Varying a minibinder against a PemK/MazF family toxin

The target is a type II toxin-antitoxin system PemK/MazF family toxin from Verrucomicrobiota: MNLNRWDVVFVPADEKDTGGHPAVVLSPPDILADPKQSRVNVLVGTKKQPAETVKTHQVVLNGADGLEFMTLLNCALVYQVRKASVLRLAGVVSHARRGAIAVRLRAALGLG

The starting design is a 69-residue minibinder: MSLEEQAKSLKKQLENTEDLEEKGKIWVKYMKVQAKMNPKLSEKFKQRTDESIFNMFMFVAQLLEEEES

Here is the predicted structure of the unmutated complex.
């Protein structure tokens, strides 16, 4: 599968997780294109329940980003997953949401 | 000290450090505490080594610089 930064994909949390969790690809193009690099950096999301509030470290993803359900993307935790474990491509983070994600990532990394 | 308190302390250290290499070292400690707080997901999304986590920080820092320009 060809992955690009800002792609919205599904990645499994364990062997039983056949549908996976929505995730946003962060790795740079040279890492994504390099067949010797087996892993990519992602942010992981969870399906948003109607009663849940959006926390300061979270960004909501929805149909504009290729997801059929509202998703709380956790921008405070960067995970590393195998490229081969990516289940499917759902879409691309909308341009409007990239700024919001960057703000939360900057705060999480202590970069202001 | 609880994991939440450790994470808060490391986050404050991270914010008070200006040198990017030193921030990366603090980030490694921070990510390890965060992984303990969410063990099911961290087990499946495995953090491999301190060097791998540090390189992840540097990649994300580079991304943020690109988004600012």
């Amino acid at each position: 599968m060809n992955l690009n930064r800002w792609d919205v994909v599904f990645v499994p949390a364990d062997e039983k997780d056949t549908g996976g969790h929505p995730a946003v690809v962060l790795s740079p193009p040279d890492i994504l294109a390099d067949p010797k690099q087996s892993r990519v950096n992602v942010l992981v999301g969870t399906k948003k329940q109607p009663a849940e509030t959006v926390k300061t470290h979270q960004v909501v993803l929805n149909g504009a980003d290729g997801l059929e359900f509202m998703t709380l993307l956790n921008c405070a935790l960067v995970y590393q997953v195998r490229k081969a474990s990516v289940l499917r491509l759902a879409g691309v983070v909308s341009h409007a949401r990239r700024g919001a994600i960057a703000v939360r990532l900057r705060a999480a990394l202590g970069l202001g | 000290m609880s994991l939440e308190e450790q994470a808060k302390s490391l986050k404050k250290q991270l914010e008070n450090t200006e040198d990017l290499e030193e921030k990366g070292k603090i980030w490694v400690k921070y990510m390890k505490v965060q992984a303990k707080m969410n063990p099911k997901l961290s087990e499946k999304f495995k953090q491999r080594t301190d060097e791998s986590i540090f390189n992840m920080f540097m990649f994300v820092a580079q991304l943020l610089e690109e988004e600012e320009s």

All structures and outcomes here are computed predictions, and none has been tested by experiment.

Does the binder mutation K44->L gain or lose affinity compared with the starting design, which serves as the first parent? It is predicted to lose affinity. K44, in the binder's third helix, rests against target A13, and with leucine there the binder has no reliably modelled position on the target. Leucine might seem a natural partner for alanine, so the loss suggests that lysine's reach or charge matters. The parent keeps K44.

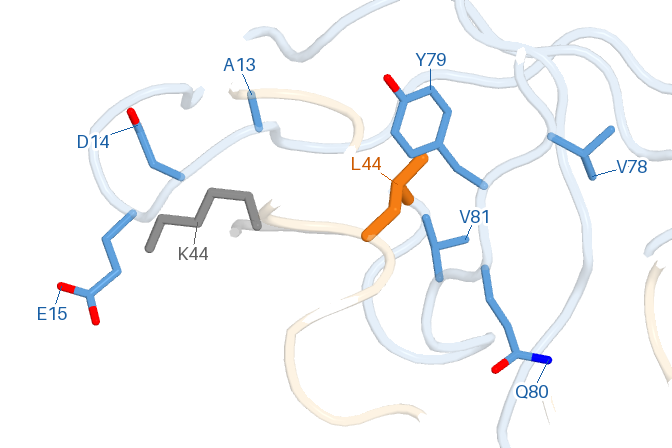
K44->L is overlaid on the parent's pose, with the old side chain gray, the new one orange and target residues, including A13, D14 and Y79, blue. Here and below, any dashes link polar atoms that lie close in one sampled model; the text counts only contacts that most of the models share.

Is M56->L good or bad for binding? The prediction is that it is bad. M56, in the binder's fourth helix, lies against target N41, V78 and Q80, whereas the leucine variant cannot be placed with confidence. Both side chains are hydrophobic, but branched leucine may fit poorly in a space to which flexible methionine can adapt. The mutation is dropped.

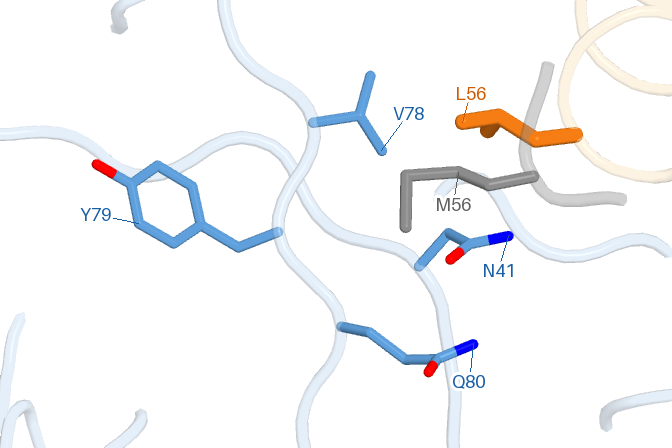
M56->L is shown with target N41, V78, Y79 and Q80.

Would you expect F45->Q to destabilise the complex? No, its predicted stability stays about the same. From a binder loop, F45 covers target A13, V44, Y79 and V81. Glutamine retains Y79 and adds a hydrogen bond to the target backbone at Q80, while binder K44 leaves target A13 and binder V60 leaves target V78. The new bond may offset the lost packing, but with no advantage the parent is unchanged.

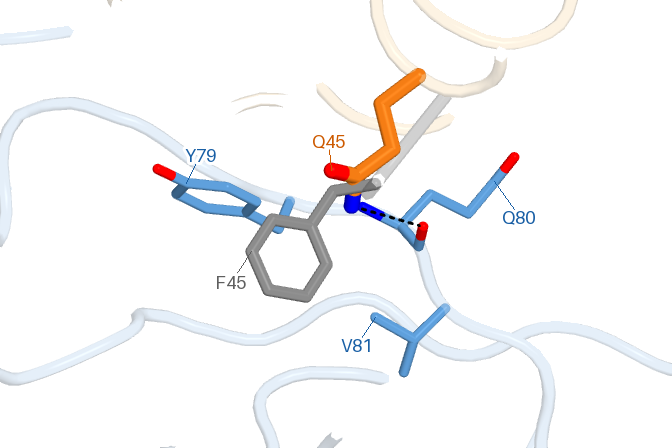
F45->Q is shown near target Y79, Q80 and V81, with the parent overlaid on the variant's pose.

Is the Q34->M variant likely to gain or lose affinity? It is expected to lose affinity. Q34, in the binder's second helix, only grazes target L77, yet methionine leaves the binding arrangement uncertain. So faint a contact does not explain the loss. Q34 stays.

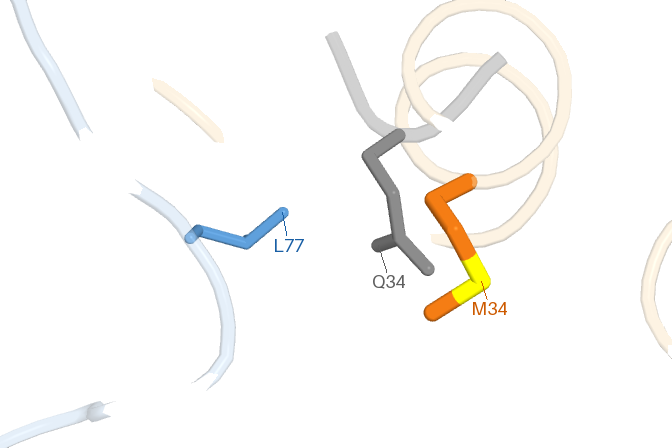
Q34->M is shown beside target L77.

Compared with the parent, does K11->I gain or lose affinity? It loses predicted affinity. K11, in the binder's first helix, donates a hydrogen bond to the backbone of target A107 and leans on A108. The isoleucine variant yields no convincing complex and is set aside. Its shorter, nonpolar side chain cannot make that bond, which may be part of the reason.

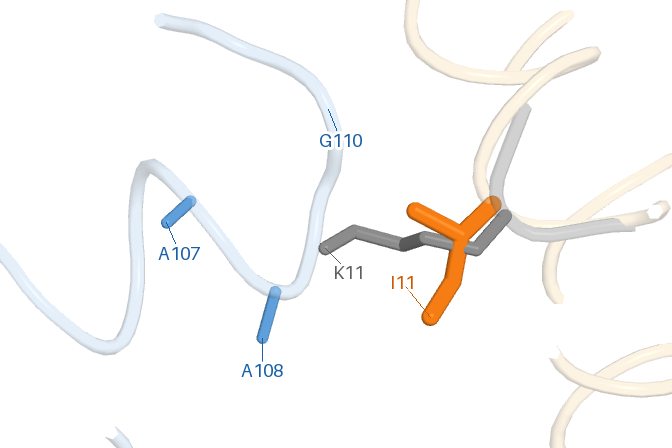
K11->I is overlaid on the parent's pose near target A107, A108 and G110.

Is K11->R, at the same position, good or bad for binding? Neither, according to the prediction. Arginine preserves the bond to the target backbone at A107 and the packing against A108, and also bonds to the A108 backbone. Elsewhere, binder F45 loses touch with target Y79. Another long, positively charged donor thus appears acceptable, though its extra bond brings no net benefit. The parent keeps lysine.

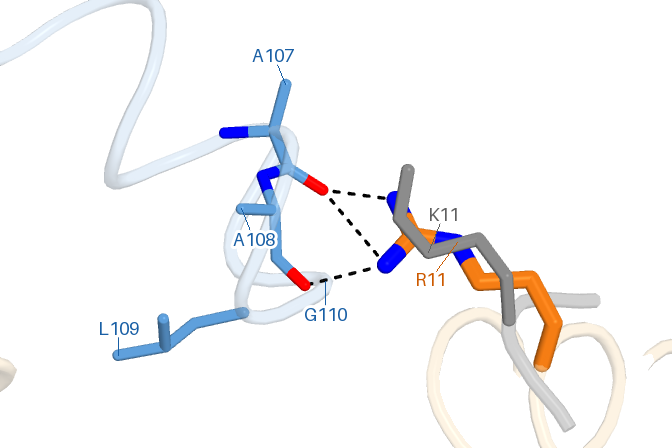
K11->R is shown with target A107, A108, L109 and G110.

Would you expect K46->R to destabilise the complex? Yes, the complex is predicted to be less stable. K46 sits in a binder loop and has no lasting contact with the target, and arginine keeps its charge. Even so, the variant has no dependable bound position and is discarded. The contacts offer no explanation.

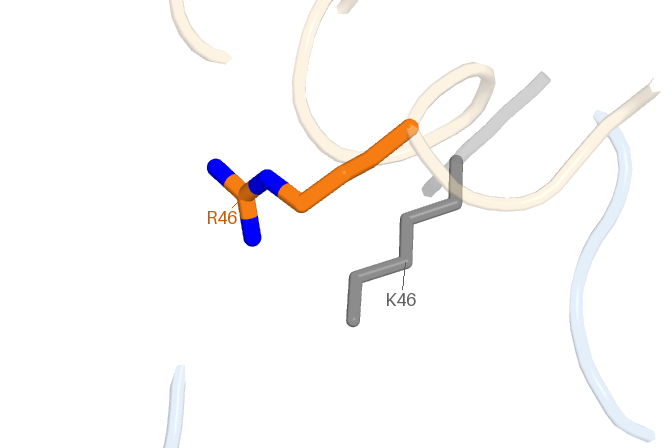
K46->R is overlaid on the parent's pose, with no target residue close enough to draw.

Is K23->I likely to raise or lower affinity? The modelled affinity falls. From the binder's second helix, K23 hydrogen bonds to the backbone of target G110 and lies against L111, near the end of the target chain. With isoleucine, the binder's placement becomes uncertain. As at position 11, a short hydrophobic side chain seems a poor substitute for one that reaches a backbone oxygen. K23 is retained.

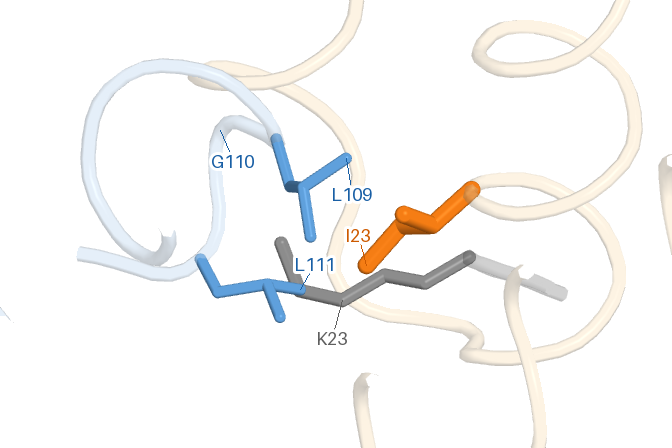
K23->I is shown with target L109, G110 and L111.

Does the L63->K variant gain or lose affinity relative to the parent? It is computed to lose affinity. L63, in the binder's fourth helix, touches target R5 and L26, and the lysine variant gives no trustworthy arrangement. A plausible cause is that a positive charge suits neither the like-charged R5 nor the hydrophobic L26. Leucine stays.

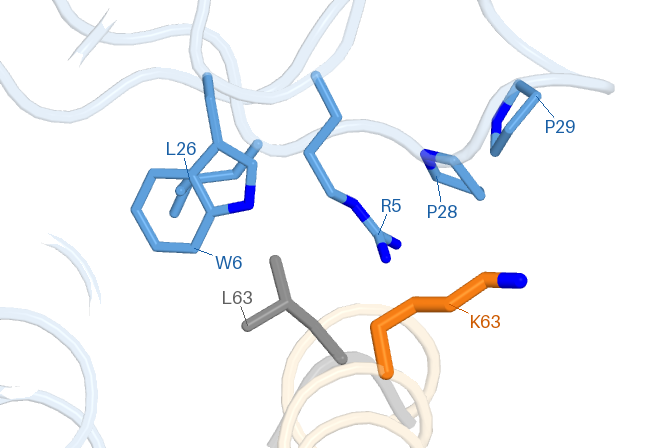
L63->K is overlaid on the parent's pose near target R5, W6, L26 and P28.

Is M56->A good or bad for binding? It is predicted to be good, and this variant becomes the parent. Alanine gives up methionine's contacts with target N41 and Q80, keeps V78 and adds Y79. Elsewhere, binder W27 meets target A76, binder M31 meets target Y79, and binder K40 hydrogen bonds to the backbone of target K47. In exchange, binder S52 loses its bond to target Q80, and binder L63 parts from target R5 and L26. Since leucine fares worse and alanine better, a small side chain may let the binder settle differently against the target.

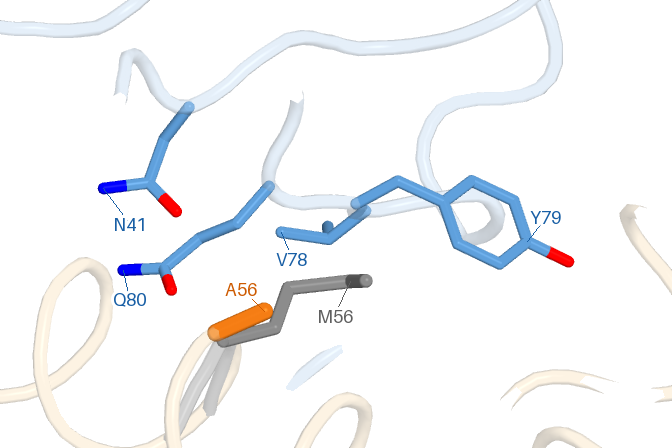
M56->A is shown near target N41, V78, Y79 and Q80, with the earlier binder overlaid on the variant's pose.

Would you expect K40->E to destabilise the complex? Yes, the modelled complex is less stable. K40, in the binder's third helix, touches target T46, bonds to the backbone of K47 and forms a salt bridge with E52. Glutamate holds none of these, probably in part because target E52 repels it. Binder W27 and M31 also lose their new contacts, and hydrogen bonds gained by binder R48 and S52 do not make up the difference. K40 remains.

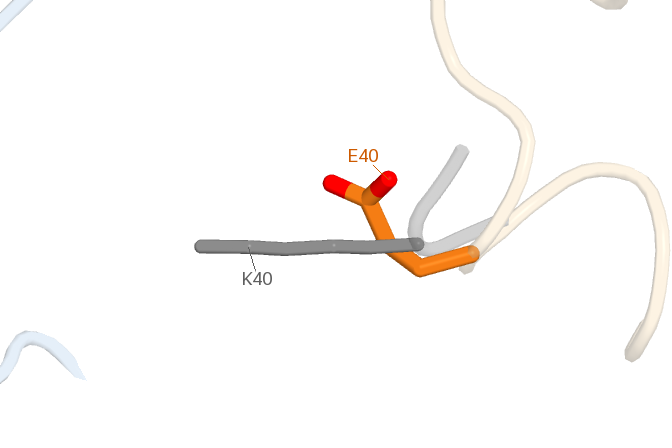
K40->E is shown with the parent overlaid on the variant's pose and no target residue close enough to draw.

Is the L14->M variant likely to gain or lose affinity? It is expected to gain affinity. In the binder's first helix, L14 contacts target L109 and G110, while methionine contacts only L109. Binder Q34 picks up target A76, and binder W27 loses target A108. Methionine's flexibility may ease the fit, but these contacts do not clearly account for the gain. The parent now carries M56->A + L14->M.

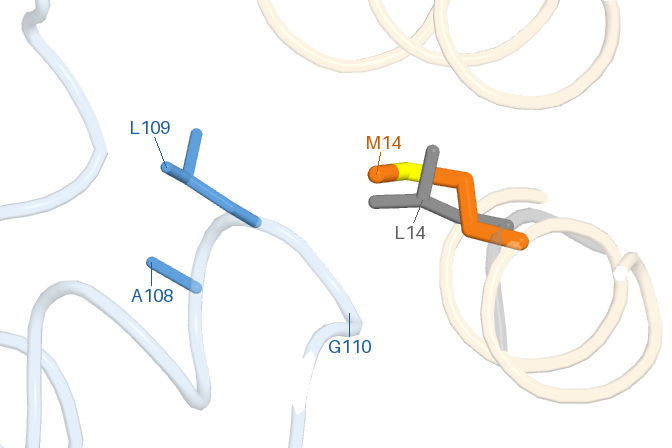
L14->M is shown with target A108, L109 and G110.

Does F45->W gain or lose affinity against this parent? It loses predicted affinity. Binder F45 now sits among target P12, A13, H21, V44 and Y79, with a backbone hydrogen bond to Y79. Tryptophan adds target V11 and V81 but gives up H21 and that bond, and binder S42 loses its backbone hydrogen bond to target H21. The larger ring may spread across more surface at the cost of nearby polar contacts. Phenylalanine is kept.

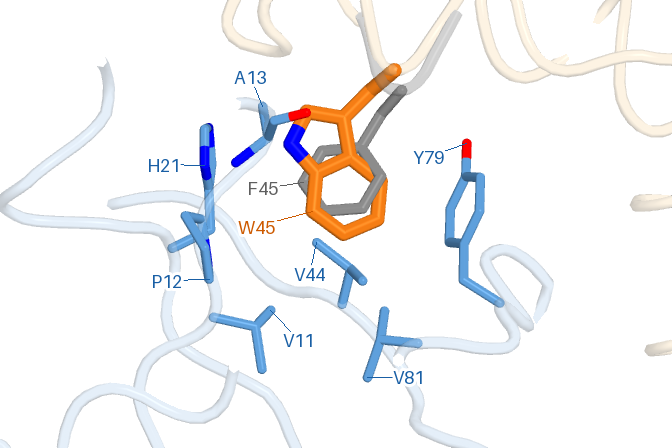
F45->W is shown among target V11, P12, A13, H21, V44, Y79 and V81.

Is K11->T good or bad for binding? It is predicted to be very bad. Binder K11 bonds to the backbone of target A107 and rests on A108, whereas threonine merely brushes A107 and G110. Binder Y30 gains target A76, but binder W27, M31 and K40 lose their packing against target A76, Y79 and T46, respectively. With arginine tolerated and both isoleucine and threonine disfavored, reach appears to matter, and branching close to the backbone may also strain the helix. Lysine stays.

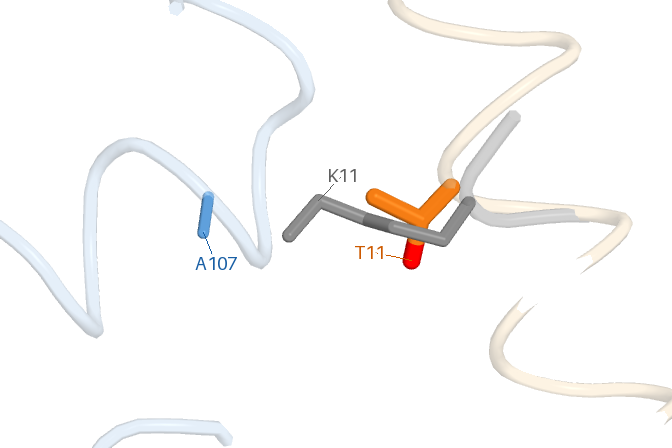
K11->T is shown beside target A107, with the parent overlaid on the variant's pose.

Would you expect M31->Q to destabilise the complex? No, the complex is predicted to be far more stable. M31, in the binder's second helix, lies against target L77 and Y79. Glutamine keeps L77, lets go of Y79 and hydrogen bonds to the target backbone at A76 and V78. Its amide can both donate and accept, so it probably satisfies backbone groups that methionine cannot.

Neighbouring contacts shift as well. Binder E15 meets target G110, binder W27 trades target A76 for A108, and binder K11 now simply rests on target A107, without its hydrogen bond or its A108 contact. M31->Q joins the parent.

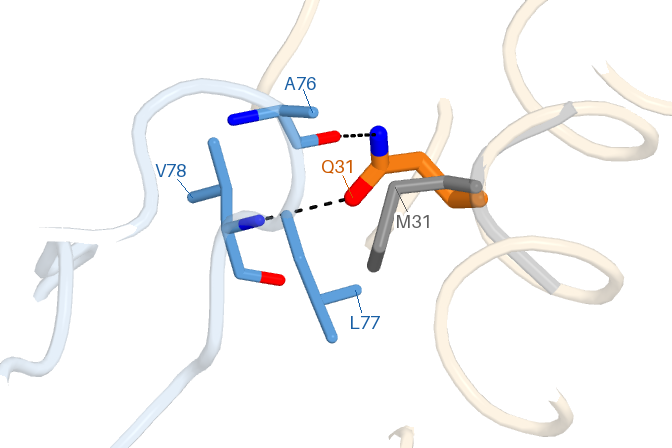
M31->Q is shown near target A76, L77 and V78, with the earlier binder overlaid on the variant's pose.

Is L63->A likely to raise or lower affinity? The computed affinity drops sharply. In this parent, binder L63 nestles against target R5, W6 and L26. Alanine touches R5 and P28 and makes a backbone hydrogen bond to R5, but no longer reaches W6 or L26. Binder E67 gains a salt bridge to target R5, while binder F59 loses target P28. Together with the lysine variant, this suggests that the site needs hydrophobic bulk. L63 is retained.

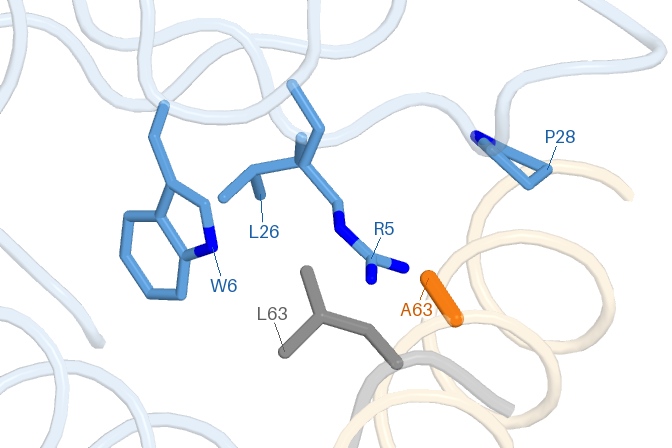
L63->A is shown with target R5, W6, L26 and P28.

Does the L41->F variant gain or lose affinity compared with the parent? Neither, as predicted affinity is roughly conserved. L41, in the binder's third helix, touches target H21, and phenylalanine extends this to A13, V44 and Y79. Binder K46 also meets target Y79, but binder S42 loses its hydrogen bond to that residue, and binder K44 and F45 lose target A13 and V11, respectively. The ring seems to gain contacts at its neighbours' expense, and the parent stands.

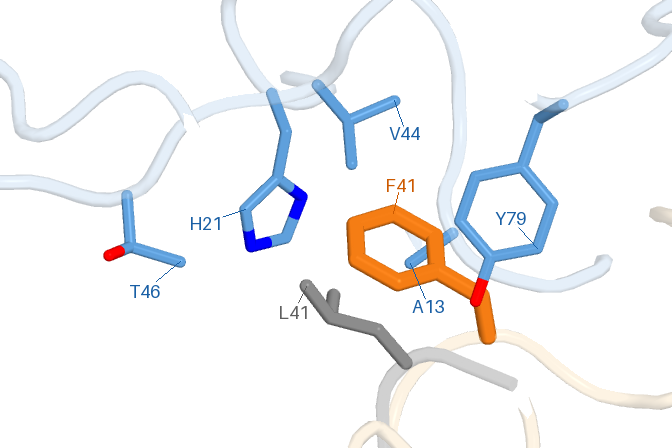
L41->F is shown among target A13, H21, V44, T46 and Y79.

The best design overall carries L14->M + M31->Q + M56->A, has a confidently modelled interface and is predicted to bind far better than the start: MSLEEQAKSLKKQMENTEDLEEKGKIWVKYQKVQAKMNPKLSEKFKQRTDESIFNAFMFVAQLLEEEES

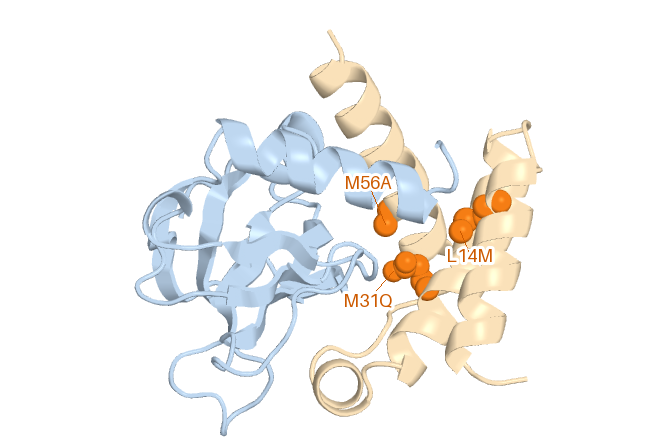
The whole final complex is shown with the target pale blue, the binder pale orange and the side chains changed by L14->M + M31->Q + M56->A as orange spheres.

The predictions favor a binder that meets the target's A76 to V78 loop with a polar group able to pair with its backbone, as glutamine at binder position 31 does. Nearby, they prefer small alanine at position 56 to methionine or leucine. Toward the target's C-terminal end, they favor long, positively charged side chains, lysine or arginine at binder position 11 and lysine at 23. They also favor methionine at 14, although neither M14 nor A56 is a steady contact in the final complex.

Much of the modelled interface is hydrophobic. Binder W27, F57, V60 and L64 cover the target helix around L105 and L109, and position 63 appears to need a substantial nonpolar side chain against target W6 and L26. Binder F45 covers the patch around target V44 and Y79, where glutamine is tolerated in the starting design but tryptophan is disfavored in a later parent. Binder E66 and E68 add salt bridges to target R5 and R106.

The predictions argue against short, branched side chains at binder positions 11 and 23, lysine or alanine at 63, and a negative charge at 40. They also disfavor Q34->M, K44->L and K46->R, for reasons the contacts leave unclear.